# Side-chain choices in a minibinder for a DNA repair methyltransferase

Target, methylated-DNA--[protein]-cysteine S-methyltransferase from Polyangiaceae: MDGLRFAPFDTPLGRVVVAWSERGLYALALPSEREEETIAWIAASAPGAVHAAPPPWAEEVMDLVAAHLGGAPQDFSKVPLDLERVPPFYRAVYLAARDIPPGQTVTYGELAARLGRPRGAARAVGQALAKNPIPIVVPCHRILGAAGAAVGFSAPGGVQTKARLLALEGARVPRLR

Starting binder, 63 residues: SVEEIAEELLKIARELYKMGFSQAAFNIAQLVIKMEPSDSGEEIEEYTRQALEIYEDAKRRNQ

A model of the two together, with the target as the first chain:
Amino acid sequence: MDGLRFAPFDTPLGRVVVAWSERGLYALALPSEREEETIAWIAASAPGAVHAAPPPWAEEVMDLVAAHLGGAPQDFSKVPLDLERVPPFYRAVYLAARDIPPGQTVTYGELAARLGRPRGAARAVGQALAKNPIPIVVPCHRILGAAGAAVGFSAPGGVQTKARLLALEGARVPRLR
Amino acid sequence: SVEEIAEELLKIARELYKMGFSQAAFNIAQLVIKMEPSDSGEEIEEYTRQALEIYEDAKRRNQ
Repeated sequence: MDGLRFAPFDTPLGRVVVAWSERGLYALALPSEREEETIAWIAASAPGAVHAAPPPWAEEVMDLVAAHLGGAPQDFSKVPLDLERVPPFYRAVYLAARDIPPGQTVTYGELAARLGRPRGAARAVGQALAKNPIPIVVPCHRILGAAGAAVGFSAPGGVQTKARLLALEGARVPRLR
Repeated sequence: SVEEIAEELLKIARELYKMGFSQAAFNIAQLVIKMEPSDSGEEIEEYTRQALEIYEDAKRRNQ
């Protein structure tokens, strides 16, 4: 049984860490000014992972992430994901989020509607997105609160990182009041 | 305090990470995650001992 593997790699925004299994990408830790936050986050997200050289498909993902963070938006729709540990509703939310292309945003209620749920399910969608283990590839930063408010981003760097990702993608971020 | 010790161990993990000892940094971070404010002094000393062993082992392999 192959366990979890991880490797850090450099990007224009700092050092990112990815973890993967034989099934696909398992977790992605964004860079932080306080690098101990990145290390702690990936250790919590992928317990027991072993540092290893990435296989060719994971190397390609690293290249896509670095290019994306360098300002050349990339298509992550074909990246294999290991979401086996993720509850079914959360998994559905993440897969729906992957359909939102760079440069576009939707609200939490709109995402709920795309899942066939009433817009009142927006809170449950937000809870799922706050626990997203694979930011960027699962583009939780493209889901905004009412009136375009940036709400909750559990990855290192928080709300500031969400705004940076939207700007890099050319998305119009509505002003907060 | 448990929080102070956790903070010191994370600083060690960060330095190992900067030096390229990714597994050692990861392992120390995993130990810190297990620490709780309610842990006994004996439990905290065991975590600390394990973290220092990880650090010393990484240093030996770096020669």

The site on the target combines a helix face (E35, E36, I39, A40, I42, A43, A44), strand residues (F6, P8, R15, V17) and a loop from A46 to H51. The binder meets it with helices 1 and 2.

All structures and binding effects here are computed predictions, not laboratory measurements. Each variant is built from and compared with the current lead, initially the starting binder.

## Y17→K

Binder Y17, on helix 1, rests against target P8, R15, V17, E35 and I39, with a backbone hydrogen bond to R15. What happens with lysine here?

Prediction: The variant ranks far worse and has no reliable pose. A flexible, charged chain probably covers this partly hydrophobic patch less well than a ring.

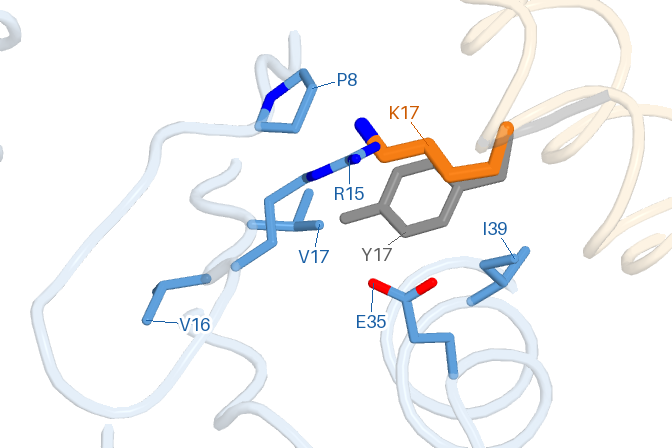
Y17→K overlaid on the lead's pose, with the old side chain gray, the new one orange and target residues, including P8, V17 and I39, blue. In every panel, a dashed line is a polar contact in that particular model; some don't hold up in repeat predictions, and the text doesn't count them.

## K18→T and Q23→H

Binder K18 grazes target R15 and E35. Binder Q23, on helix 2, hydrogen-bonds to the backbone of target A49 and H51 and touches V50 and H51. How do threonine and histidine compare?

Prediction: The pair is predicted to be strongly deleterious, leaving the binder's placement uncertain. Histidine may miss the loop's backbone, but neither mutation is tested alone.

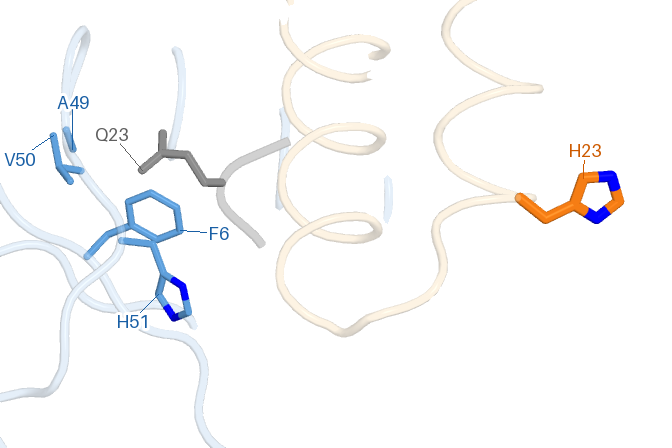
Q23→H overlaid on the lead's pose, near target A49, V50 and H51.

## Y17→L and Q23→V

Binder Y17 spans the target's strands and helix, while Q23 bonds to its loop. What if both become aliphatic?

Prediction: This variant is far inferior by the score, with no dependable pose. Losing the ring, the amide or both could be responsible.

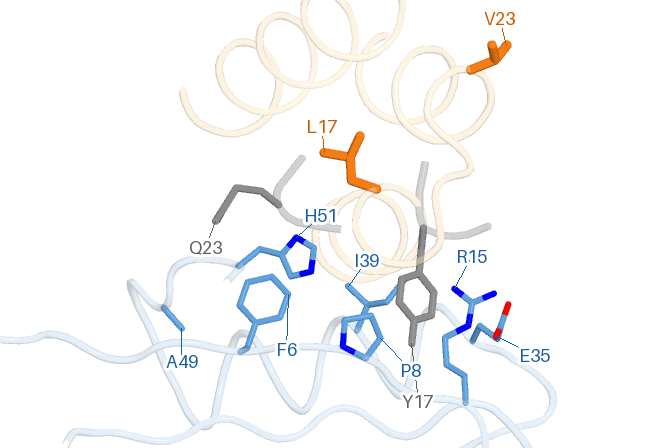
Y17→L and Q23→V overlaid on the lead's pose, near target P8, I39, A49 and H51.

## A25→Y

Binder A25, on helix 2, only brushes target I39. What does a much larger side chain do?

Prediction: Tyrosine is predicted to destabilize the complex severely, and no clear arrangement emerges. There is probably too little room for a ring.

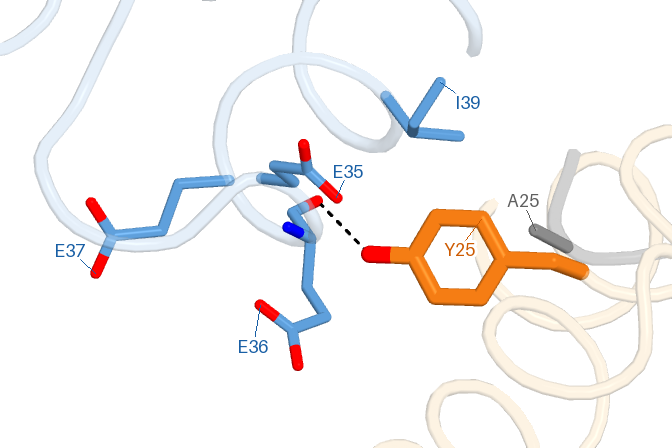
A25→Y beside target E35, E36 and I39.

## R14→Q and K18→R

On helix 1, binder R14 lies against target E35 and E36 and forms a salt bridge with E36, while binder K18 skims target R15 and E35. What follows from changing both?

Prediction: The variant ranks far worse, and its contacts cannot be assigned. Losing the charge that pairs with E36 is a plausible cause, though the two effects are not separated.

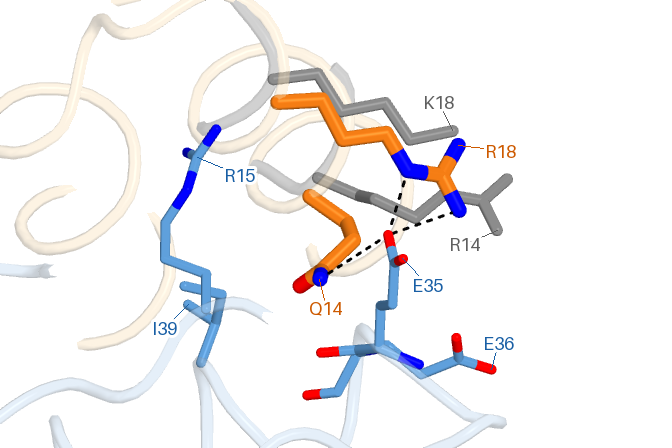
R14→Q and K18→R near target R15, E35 and E36.

## Q23→V

Binder Q23 bonds to the target backbone at A49 and H51. How does valine fare when binder Y17 is left in place?

Prediction: Alone, it is predicted to be highly damaging, with no trustworthy pose. Valine is short and its side chain cannot form hydrogen bonds, which likely costs the hold on the loop.

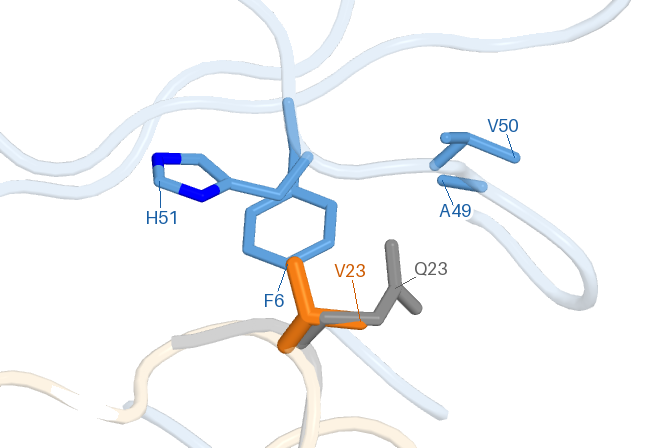
Q23→V overlaid on the lead's pose, near target A49, V50 and H51.

## Y17→M

Binder Y17 covers the nonpolar target residues P8, V17 and I39. Does methionine suit that surface?

Prediction: Methionine ranks much worse, and the pose is unresolved. Hydrophobicity alone seems insufficient, suggesting that a broad, rigid ring matters.

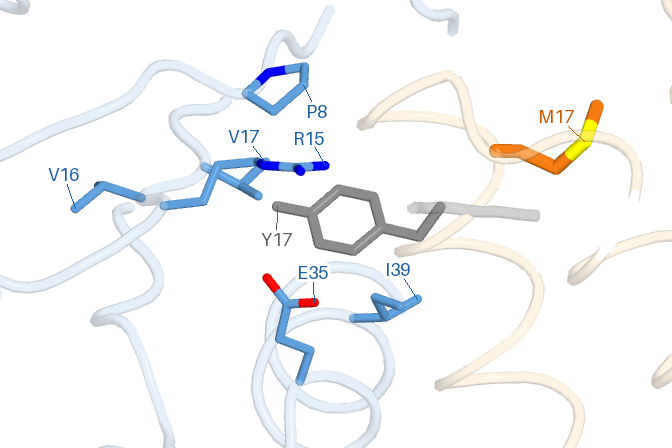
Y17→M overlaid on the lead's pose, near target P8, V17 and I39.

## Q23→F

Besides its hydrogen bonds, binder Q23 leans on target V50 and H51. What does phenylalanine offer here?

Prediction: The variant is markedly inferior by the score and cannot be placed reliably. Extra nonpolar surface apparently does not replace the amide's bonds.

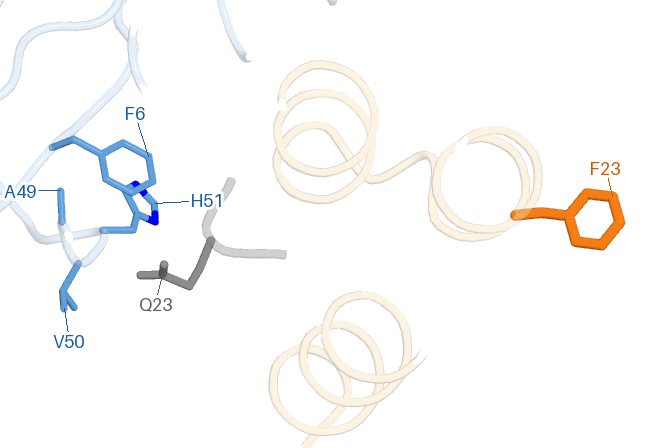
Q23→F overlaid on the lead's pose, near target F6, V50 and H51.

## Q23→Y

Binder Q23 reaches the backbone of target A49 and H51. Can tyrosine, a ring bearing a hydroxyl, do that job?

Prediction: It is predicted to be severely deleterious, with no convincing pose. The loop probably requires the reach and geometry of glutamine, whose amide can both donate and accept hydrogen bonds.

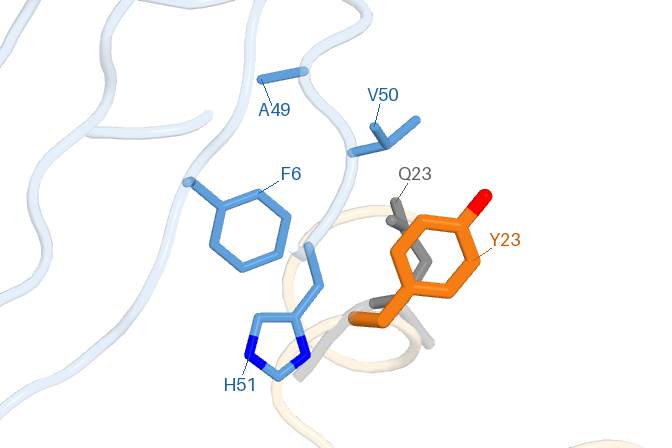
Q23→Y beside target A49, V50 and H51.

## A25→T and F26→S

Binder A25 lightly touches target I39, and its neighbour F26 nestles among target F6, I42, A43 and A49. What do small polar residues do at these positions?

Prediction: Together they rank far worse, leaving the interface undefined. Serine likely leaves a hydrophobic hollow empty, although threonine may contribute too.

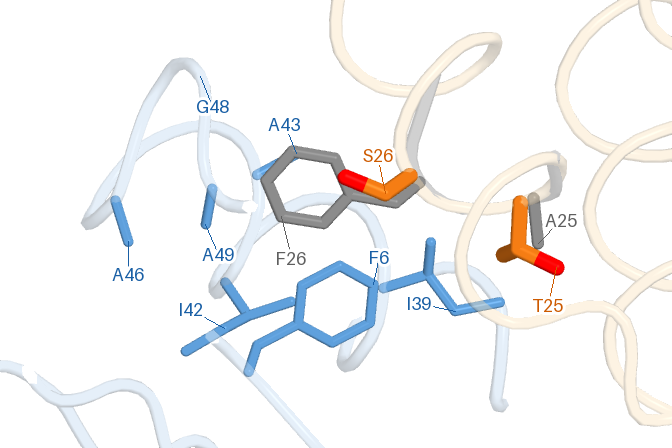
A25→T and F26→S overlaid on the lead's pose, near target F6, I39, I42 and A43.

## S22→Y

Binder S22, on helix 2, contacts target F6, P8 and H51. How does tyrosine compare?

Prediction: It ranks better, and this variant becomes the current lead. Y22 keeps those contacts and adds a hydrogen bond to target R15, while binder Y17 loses its backbone bond to that residue. The ring probably covers these cyclic side chains more fully than serine can.

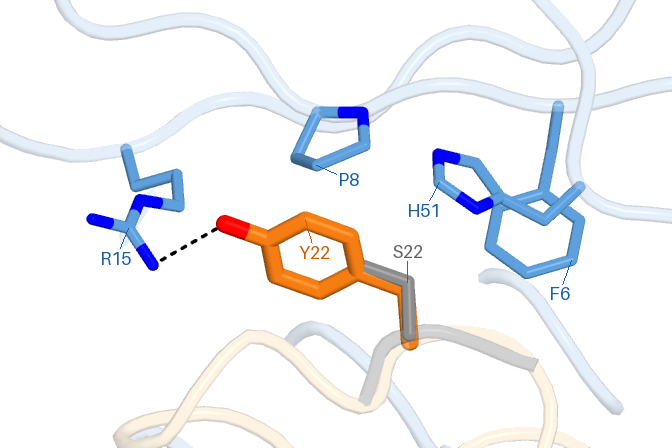
S22→Y beside target F6, P8, R15 and H51.

## A24→E

Binder A24, on helix 2, makes no lasting contact with the target. Does glutamate here matter?

Prediction: It is predicted to be very damaging, and no reliable pose is found. The contacts do not explain this, though the larger, charged residue might disturb the binder's own fold.

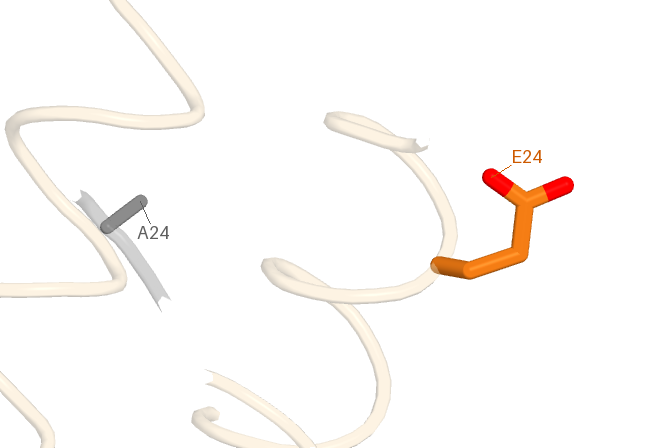
A24→E overlaid on the lead's pose, with no target residue close enough to draw.

## F26→W

In the current lead, binder F26 sits among target F6, I39, I42, A43, G48 and A49. What about a larger aromatic?

Prediction: Tryptophan is far inferior by the score, with its placement uncertain. The hollow seems sized for a single ring.

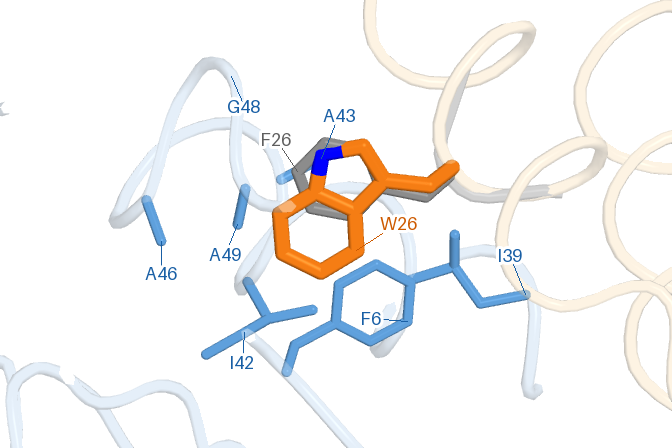
F26→W among target F6, I39, I42, A43 and A49.

## A29→Y

Binder A29, on helix 2, rests on target A40. How does tyrosine fare against the target helix?

Prediction: It ranks far worse. Y29 touches target E36, I39 and A40 and hydrogen-bonds to the E36 backbone. However, binder E7 loses a salt bridge with target R34, and binder Y17 loses contact with target V17. The added bulk may shift the binder, costing more than it gains locally.

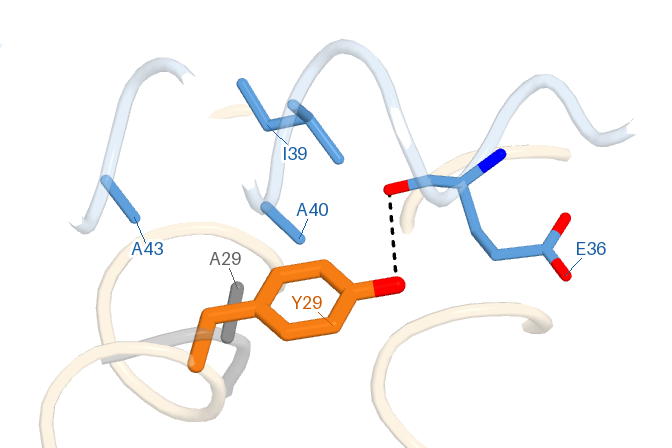
A29→Y beside target E36, I39 and A40.

## Y22→I and A25→I

Binder Y22 covers target F6, P8 and H51 and bonds to R15, while binder A25 just reaches target I39. What if both become isoleucine?

Prediction: The pair is predicted to destabilize the complex greatly, and no dependable contacts emerge. Ring loss at 22 or crowding at 25 could each account for this.

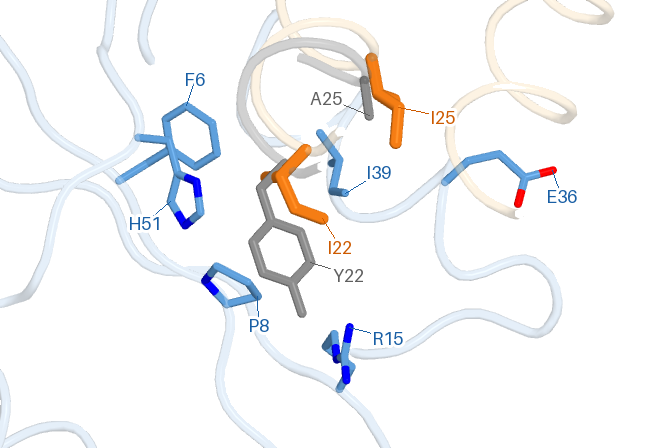
Y22→I and A25→I near target F6, P8, I39 and H51.

## Q30→F

Binder Q30, on helix 2, hydrogen-bonds to the backbone of target A43 and G48 and lies against A43 and P47. Does phenylalanine suit this spot?

Prediction: It ranks much worse, without a credible pose. Exposed backbone where the target helix gives way to the loop probably needs a polar partner.

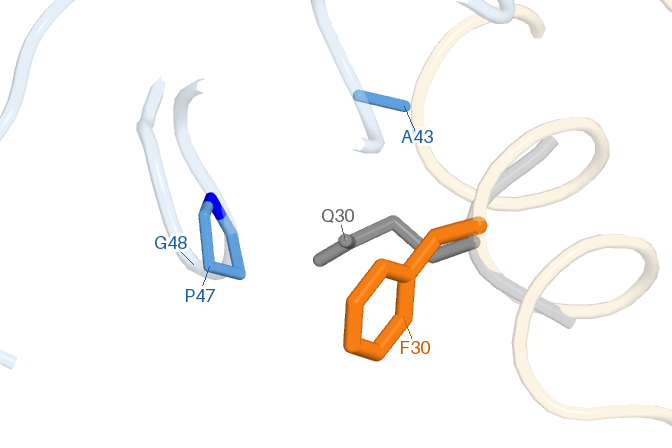
Q30→F beside target A43, P47 and G48.

## Y17→W

Binder Y17 now touches target R15, V17, E35 and I39. What happens with tryptophan?

Prediction: The mutation is predicted to be beneficial and joins Y22 in the current lead. W17 contacts target F6, P8, V17, E35 and I39 and hydrogen-bonds to E35. The indole likely suits the patch by combining a wider nonpolar face with an NH donor.

Nearby, target I39 gains contact with binder A29 and loses it with F26. Binder Y22 gives up its bond to target R15, and binder Q23 no longer leans on target H51.

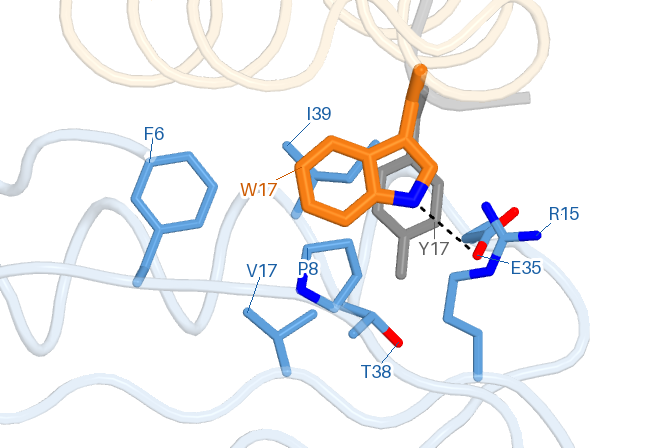
Y17→W among target F6, P8, V17, E35 and I39.

## K18→R and P37→A

In the current lead, neither binder K18 on helix 1 nor P37 on helix 2 touches the target consistently. What do arginine and alanine change?

Prediction: The variant is superior by the score, and both mutations are kept. R18 forms a salt bridge with target E35, while A37 still has no steady contact. The charge pair may help, and alanine may favor the helix more than proline does, but neither can be credited alone.

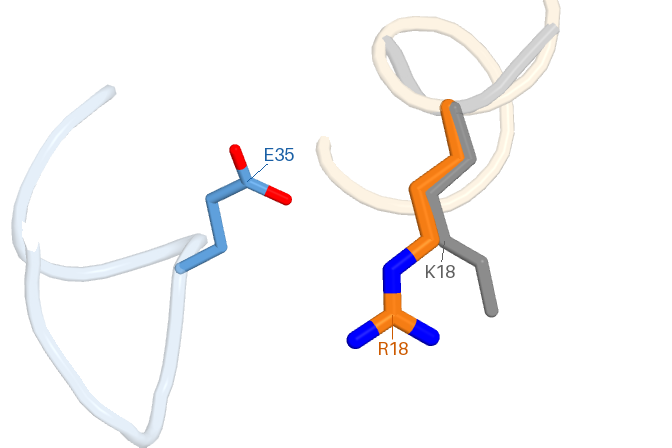
K18→R beside target E35.

## The resulting design

The best design overall carries Y17→W, K18→R, S22→Y and P37→A. It ranks far better than the start, and its interface is predicted with confidence.

Its sequence: SVEEIAEELLKIARELWRMGFYQAAFNIAQLVIKMEASDSGEEIEEYTRQALEIYEDAKRRNQ

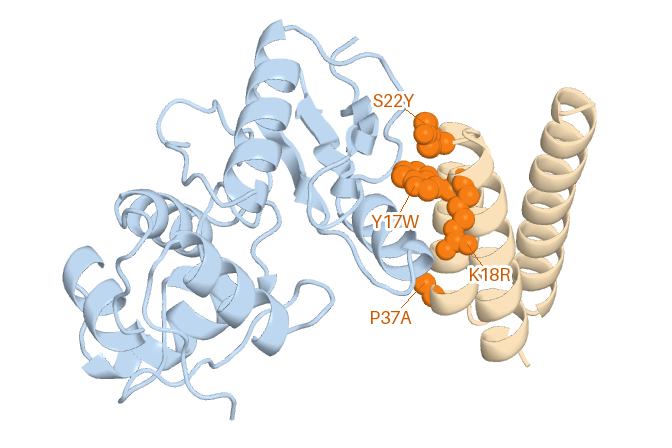
The whole complex, with the target pale blue, the binder pale orange and side chains that differ from the start as orange spheres.

## What this target wants from a binder

The predictions favor aromatic residues sized to their sites: tryptophan at binder position 17 between the target's strands and helix, tyrosine at 22 over target F6, P8 and H51, and phenylalanine at 26 against target F6, I42, A43 and A49.

Around these, they favor glutamines at 23 and 30 to bond with the target backbone. Arginines at 14 and 18 pair with target E36 and E35, although neither position is varied alone. Binder L10, A29 and I33 complete the packing along the target helix.

The predictions argue against nonaromatic residues at 17, tryptophan and probably serine at 26, hydrophobic or aromatic replacements for either glutamine, bulky rings at 25 or 29, and glutamate at 24.